What would an antibody meet first on this patch of protein? An arginine, most distinctively: a long, positively charged side chain in the middle of the site, with a lysine and a second arginine close by. The target is an AraC family transcriptional regulator from Flavobacteriales, possibly one domain of it, and proteins of this family typically bind DNA through helix-turn-helix motifs.

Target sequence: MHLTSKYLTTIIRKQTGKSILVWINEAVITQAKSLLKTTNLSVMEIADVLNFAESSLFCRFFKRYTSMTPSAYRGN

What is the starting point? It is an antibody Fv, a heavy and a light variable domain, numbered sequentially along each chain.

Starting heavy and light chains: VH: EVKLEESGGGLVQPGGSMKLSCATSGFNFDNFWMDWVRQSPEKGLEWVAEIMNKKDGSATYYAESVKGRFTISRDDSKRRVYLQMNTLRAEDTGIYYCTGQPDNIAYFAYWGQGTLVTVSA VL: DVVMTQTPLSLPVSLGNQASISCRSSQSLLTSDGSSSLHWYLQKPGQSPKLLIYKASNRASGVPDRFSGSGSGTDFTLKISRVEAEDLGVYFCSQWLGDTPTFGSGTKLEIK

Modelled complex:
Amino acid sequence: MHLTSKYLTTIIRKQTGKSILVWINEAVITQAKSLLKTTNLSVMEIADVLNFAESSLFCRFFKRYTSMTPSAYRGN
Amino acid sequence: EVKLEESGGGLVQPGGSMKLSCATSGFNFDNFWMDWVRQSPEKGLEWVAEIMNKKDGSATYYAESVKGRFTISRDDSKRRVYLQMNTLRAEDTGIYYCTGQPDNIAYFAYWGQGTLVTVSA
Amino acid sequence: DVVMTQTPLSLPVSLGNQASISCRSSQSLLTSDGSSSLHWYLQKPGQSPKLLIYKASNRASGVPDRFSGSGSGTDFTLKISRVEAEDLGVYFCSQWLGDTPTFGSGTKLEIK
Repeated sequence: MHLTSKYLTTIIRKQTGKSILVWINEAVITQAKSLLKTTNLSVMEIADVLNFAESSLFCRFFKRYTSMTPSAYRGN
Repeated sequence: EVKLEESGGGLVQPGGSMKLSCATSGFNFDNFWMDWVRQSPEKGLEWVAEIMNKKDGSATYYAESVKGRFTISRDDSKRRVYLQMNTLRAEDTGIYYCTGQPDNIAYFAYWGQGTLVTVSA
Repeated sequence: DVVMTQTPLSLPVSLGNQASISCRSSQSLLTSDGSSSLHWYLQKPGQSPKLLIYKASNRASGVPDRFSGSGSGTDFTLKISRVEAEDLGVYFCSQWLGDTPTFGSGTKLEIK
């Protein structure tokens, strides 16, 4: 059987109730929150670790999903 | 007291240019992402542009309908936001509001009173 | 873009009565923490919009408790338990889960 993105999404949805894209975004947010609270990495370094092309894209993504900028979340 | 006051609107021919300004006071401008939202009878409320604060990278974002024609900027020392509008079209007619988001809120917390832009031959 | 549909477009009401305004989104507005990225604004006559409710059910500072928001995902409701004269105006729902925030067309609340 050749596994495709659509097929994997169906399996994950049945197992978790979420699409693969939603699951990935939740994982990225969870890791971003951990890096912000437990390390001294800069917002730019965290964006790079999480494979964002620019730190501003990470900032906008993070704020949309958490209602806070990364800096505000860290408590700086 | 929080204040946002837009200015610079008026009547302009299609293809013309105009620069809007927003004077702000009463909040920590350096911690705000700033936005422009416009309102017309035909389209209702439409988000136009956003500029992040310096701490978050000063990046700018635009609605597809204005991309390449409009430029948002800010002057942190004067606590002002600007919208340079070029190649204006009739569909750009509306009331333009200055608004903003503090760093812990992802919605439009404060709104100015608006400035009217009319693009008419 | 996410399309926001409000009903009714016009809502005549007697003072003291309840008002109910519906907002539906073309996509789910749930975020990863279970809240919804849905906000309500009130534009009183001659004024700019002002925040009323954020994240579907949270009243903004200074908003009376006769205003309540409910709903999740795609279907949302704003209720006013006892309409007062200062509540008159146009109510907008709005979303900001995607790159582009979008607004409903508005519901005009007016005296019957």

How does this Fv meet the target? In the starting model, heavy Glu50 forms a salt bridge with target Arg60, while heavy Trp33 and heavy Met52 pack against the same arginine. The third heavy-chain loop runs along target Lys63 and the stretch from Ser67 to Thr69. Light Asp99 pairs with target Arg64.

How is any of this known? The structures are predicted, and the verdicts on binding come from scoring the interfaces in them; nothing here is measured. Each design below changes the parent sequence, meaning the best one so far, and replaces it only if the prediction improves.

What happens if heavy Glu50, in the second heavy loop, becomes tryptophan, the swap E50W? The design is expected to be a much weaker binder, and the parent sequence stays. Glu50 forms the salt bridge with target Arg60; with Trp50 the model no longer places the interface reliably. A likely reason is charge: tryptophan has none to offer an arginine.

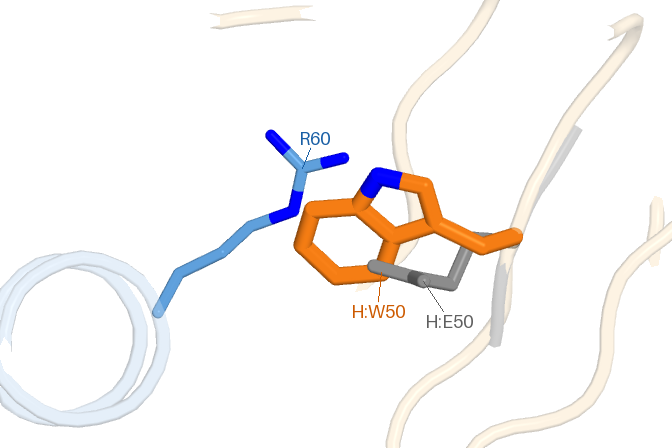
Close-up of heavy E50W laid onto the earlier design's pose, with the old side chain in gray, the new one in orange and target Arg60 in blue. Throughout, dashed lines are the polar contacts of just the one model drawn; a bond that most other predictions lack is treated as absent in the text.

Could a larger, aromatic side chain serve two positions along, through heavy M52W? This swap is expected to hurt binding badly, so the parent sequence is kept. Met52 packs on target Ser56 and Arg60, and the tryptophan version again has no dependable placement. Perhaps the bulkier ring does not fit where methionine does.

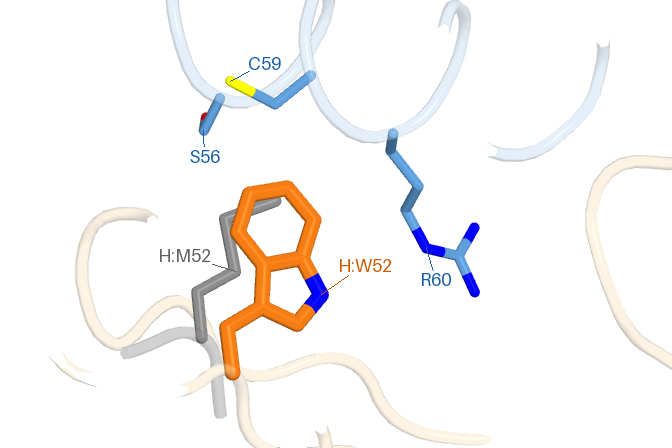
Close-up of heavy M52W, with target Ser56, Cys59 and Arg60.

What does a longer, polar side chain do near the end of the third heavy loop, in heavy A106Q? Predicted affinity increases, and this design becomes the parent sequence. Ala106 packs on target Lys63 and Ser67. Gln106 keeps the lysine, exchanges the serine for target Arg64, and adds a side-chain hydrogen bond to that arginine's backbone. The extra reach and polarity of glutamine plausibly help. Elsewhere, heavy Asp56 moves from target Thr69 to Ser71, where it gains hydrogen bonds, while heavy Tyr61 and heavy Ile105 each lose a hydrogen bond.

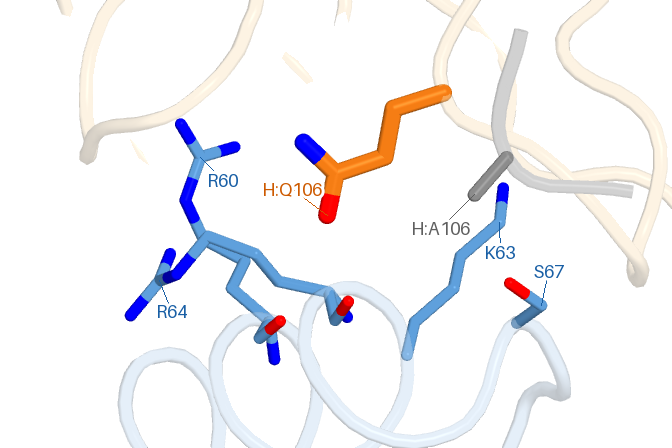
Close-up of heavy A106Q, with target Arg60, Lys63, Arg64 and Ser67.

In the same loop, what follows from trading asparagine for threonine, heavy N104T? The swap is predicted to diminish binding strongly, and it is not carried forward. Yet residue 104 has only slight contact with the target either way, near Ser67 and Met68. Other contacts shift: heavy Met52 no longer packs on target Arg60, and heavy Tyr61 leaves target Leu57, while light Ser32 gains a hydrogen bond to the backbone of target Tyr65. The contacts at position 104 itself do not explain so large a drop.

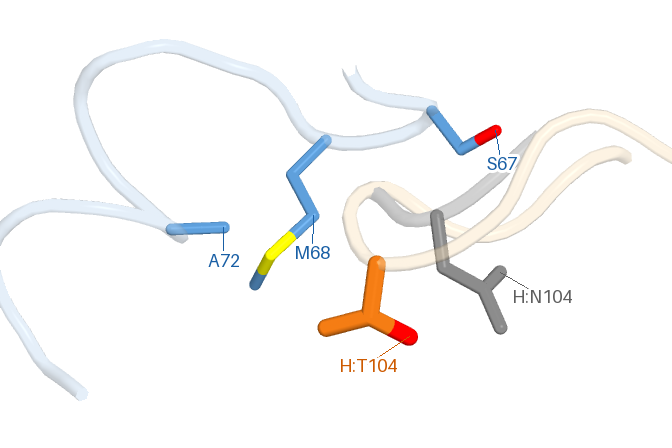
Close-up of heavy N104T, with target Ser67, Met68 and Ala72.

And if the light chain changes at two places at once, D33T in its first loop and L97K in its third? Together they are expected to make a much weaker binder, and the parent sequence remains. Asp33 has no steady target contact, whereas Leu97 makes a backbone hydrogen bond to target Arg64. With both swaps, the model has no reliable placement for either residue. A new lysine beside an arginine may well be repelled, though the pair cannot be separated.

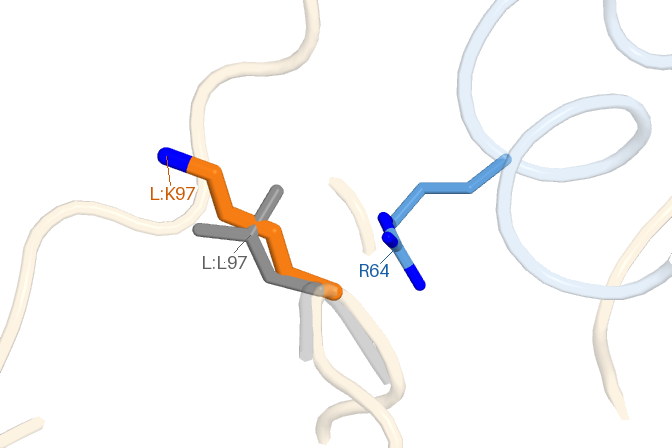
Close-up of light L97K laid onto the earlier design's pose, with target Arg64.

Back in the third heavy loop, can proline replace an acidic residue, as in heavy D103P? Yes, by this prediction: the swap is expected to help, and it joins the parent sequence. Asp103 shares a backbone-to-backbone hydrogen bond with target Thr69 and packs on Thr69 and Ala72. Pro103 keeps everything but the alanine contact. Some contacts vanish elsewhere, including heavy Gln106 packing on target Arg64 and the light Leu97 hydrogen bond to it. Since the list of contacts shrinks, it does not account for the gain.

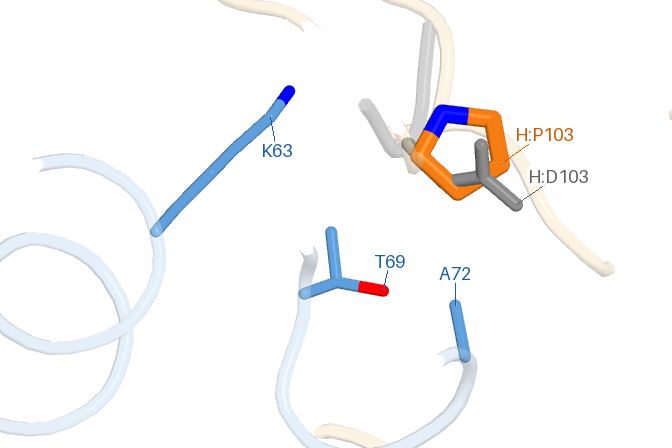
Close-up of heavy D103P, with target Lys63, Thr69 and Ala72.

What if heavy Gln101, at the start of that stretch, turns into phenylalanine, Q101F? Predicted affinity decreases sharply, leaving the parent sequence unchanged. Gln101 hydrogen-bonds to target Lys63, and no trustworthy contact is modelled for Phe101. The simplest inference is polarity: phenylalanine's side chain cannot form that hydrogen bond.

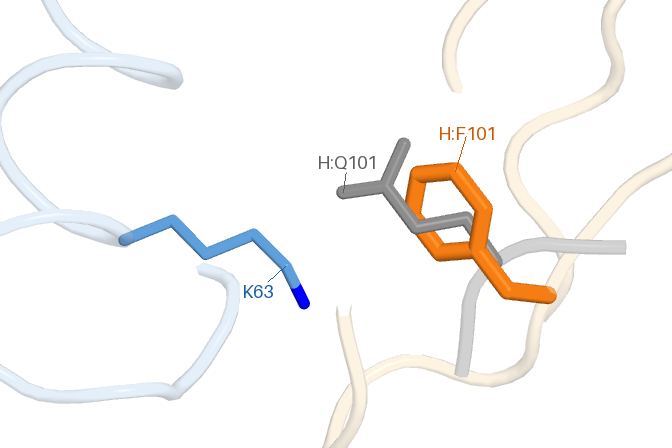
Close-up of heavy Q101F, with target Lys63.

Would a longer, flexible side chain suit position 103 in place of the new proline, heavy P103M? The design is predicted to bind far more weakly, so proline stays. Met103 retains the backbone hydrogen bond with target Thr69, but its packing moves from Thr69 to target Ala72. Methionine's greater size may be a poor match here, though such a small shift hardly explains the whole loss.

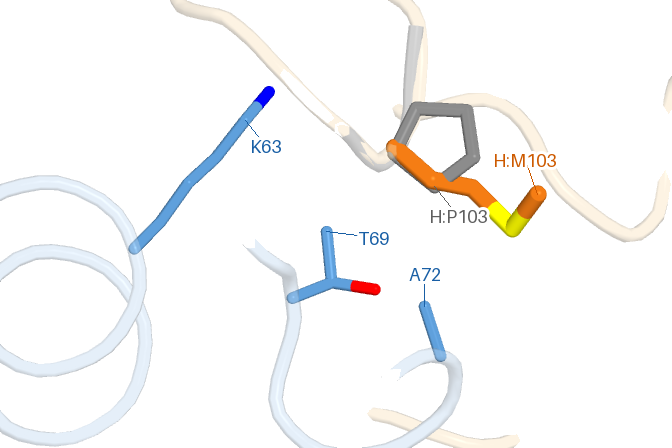
Close-up of heavy P103M, with target Lys63, Thr69 and Ala72.

In the second heavy loop, what does a greasy residue do at position 53, through heavy N53I? It is expected to hurt a great deal, and the parent sequence holds. Asn53 hydrogen-bonds to target Ser71, while Ile53 is left without a confident position. Isoleucine's nonpolar side chain cannot replace that bond, which probably matters.

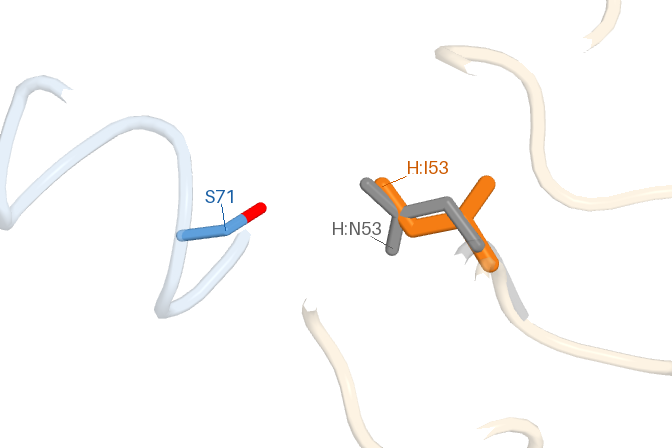
Close-up of heavy N53I, with target Ser71.

Is a small residue easier to accept at the same place, as in heavy N53A? No: binding is again predicted to diminish greatly, and asparagine is kept. Ala53 has no steady contact with the target. Nearby, heavy Lys55 lets go of target Ser71 and Asn76, and these losses outweigh a new salt bridge between light Asp99 and target Arg60, along with a backbone bond from heavy Ile105 to target Ser67. Like isoleucine, alanine lacks a polar side chain to meet the serine.

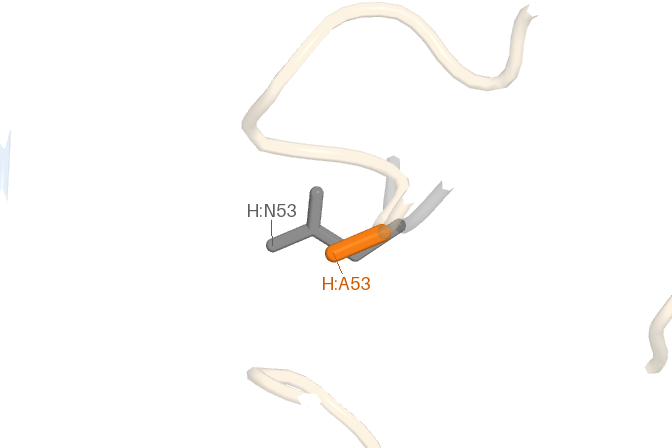
Close-up of heavy N53A, the old binder laid onto the new pose, with no target residue close enough to be drawn.

How does the interface take two heavy-chain swaps together, D56L in the second loop and P103T in the third? This design is expected to be a much weaker binder and is set aside. Asp56 packs on target Pro70 and Ser71 and hydrogen-bonds to the serine's side chain and backbone; Pro103 meets target Thr69. Neither replacement is placed with confidence. Leucine cannot make Asp56's side-chain hydrogen bonds, a probable part of the loss, but the share due to each swap is unknown.

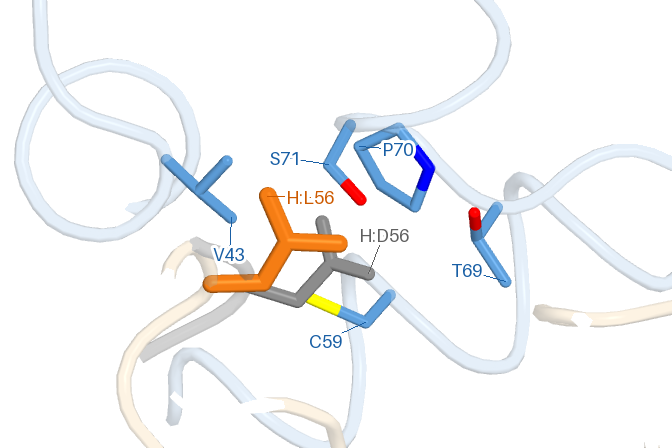
Close-up of heavy D56L laid onto the earlier design's pose, with target Val43, Cys59, Thr69, Pro70 and Ser71.

Does serine, small but polar, manage at position 53 when isoleucine 105 also becomes aspartate, heavy N53S with I105D? Predicted affinity decreases, though less drastically than in the other failures so far, and the parent sequence stands. Ser53 only grazes target Ser71, without asparagine's hydrogen bond. Asp105 keeps its backbone bond to target Lys63 and gains another with target Ser67. Serine's shorter reach may be to blame, but the two swaps were not tested apart.

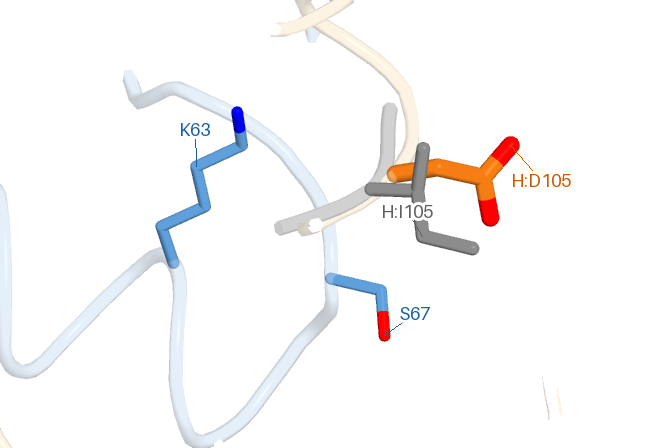
Close-up of heavy I105D, with target Lys63 and Ser67.

On the light chain, what becomes of Lys55, in the second loop, when K55F makes it phenylalanine? The swap is expected to hurt badly, and lysine remains. Lys55 has only a slight touch on target Ser67, and Phe55 has no steady contact at all. Losing a charged, polar side chain could matter, but so little contact changes that the size of the drop stays unexplained.

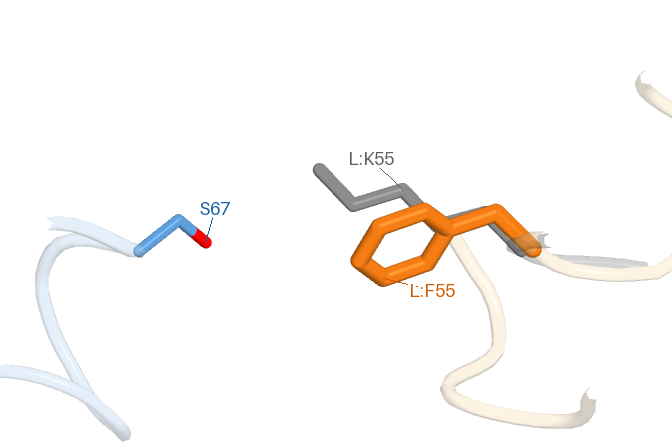
Close-up of light K55F, with target Ser67.

What if threonine returns at heavy position 104, this time with tyrosine beside it, N104T with I105Y? The pair is predicted to boost binding, and both enter the parent sequence. Thr104 still has only faint contact with the target. Tyr105 keeps the backbone bond to target Lys63, adds one with target Ser67 and packs on that serine, while heavy Lys55 loses its hydrogen bond to the backbone of target Asn76. The new contacts belong to the large, aromatic tyrosine, which suggests a role for it, though I105Y was never tried alone. N104T did poorly by itself, in an earlier parent sequence that still had Asp103.

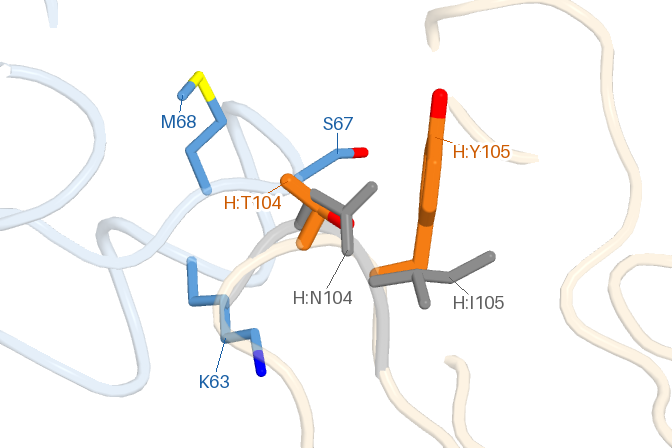
Close-up of heavy I105Y and N104T, with target Lys63, Ser67 and Met68.

Finally, can heavy Trp33, in the first loop, shrink to serine, W33S? The design is expected to bind far more weakly, so tryptophan stays. Trp33 packs on target Cys59, Arg60, Lys63 and Thr69; Ser33 just brushes the lysine. Heavy Met52 also leaves target Ser56 and Arg60 for Thr69. The likely reason is size: serine is too small to cover what the tryptophan covers.

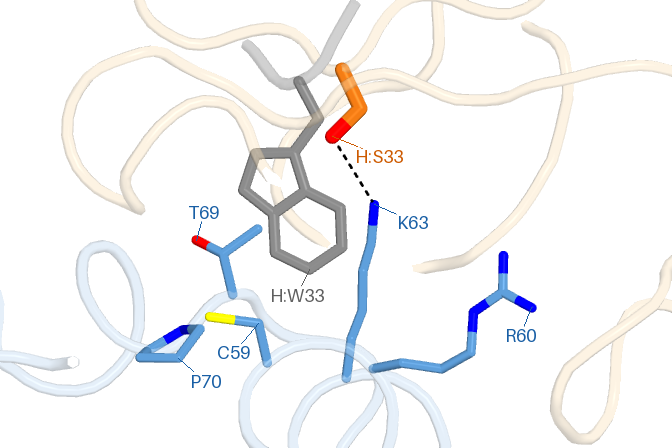
Close-up of heavy W33S, with target Cys59, Arg60, Lys63, Thr69 and Pro70.

Which design stands at the end? It is the starting antibody with four heavy-chain swaps, D103P, N104T, I105Y and A106Q, and it is predicted to be a much stronger binder than the start.

Final heavy and light chains: VH: EVKLEESGGGLVQPGGSMKLSCATSGFNFDNFWMDWVRQSPEKGLEWVAEIMNKKDGSATYYAESVKGRFTISRDDSKRRVYLQMNTLRAEDTGIYYCTGQPPTYQYFAYWGQGTLVTVSA VL: DVVMTQTPLSLPVSLGNQASISCRSSQSLLTSDGSSSLHWYLQKPGQSPKLLIYKASNRASGVPDRFSGSGSGTDFTLKISRVEAEDLGVYFCSQWLGDTPTFGSGTKLEIK

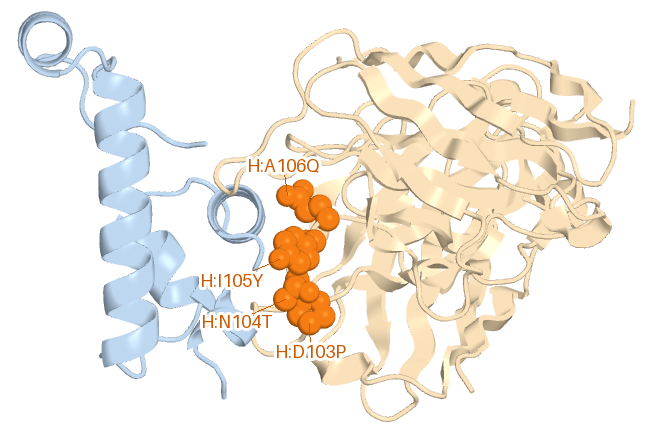
The whole final complex, with the target in pale blue, the binder in pale orange and the side chains that differ from the start as orange spheres.

So what does this target want from a binder? The predictions favor an acid at heavy 50 for target Arg60, with a broad aromatic at heavy 33 and methionine, rather than tryptophan, at heavy 52 packed around it. Light Asp99, never varied, pairs with target Arg64 in the final model. Along the serine edge, asparagine is favored at heavy 53, where isoleucine and alanine both fare badly and serine does too, though only alongside another swap. Aspartate at heavy 56 looks worth keeping, with the same caution about a paired test.

And in the third heavy loop? Glutamine suits heavy 101, facing target Lys63, and glutamine is also favored over alanine at 106. Proline is preferred to aspartate and methionine at 103, for reasons the contacts do not show. Tyrosine at 105 looks promising beside target Ser67, but only in company with Thr104.

What is best avoided? Greasy side chains where a polar one meets target Lys63 or Ser71, loss of the acid facing Arg60, and, more tentatively, added positive charge near Arg64.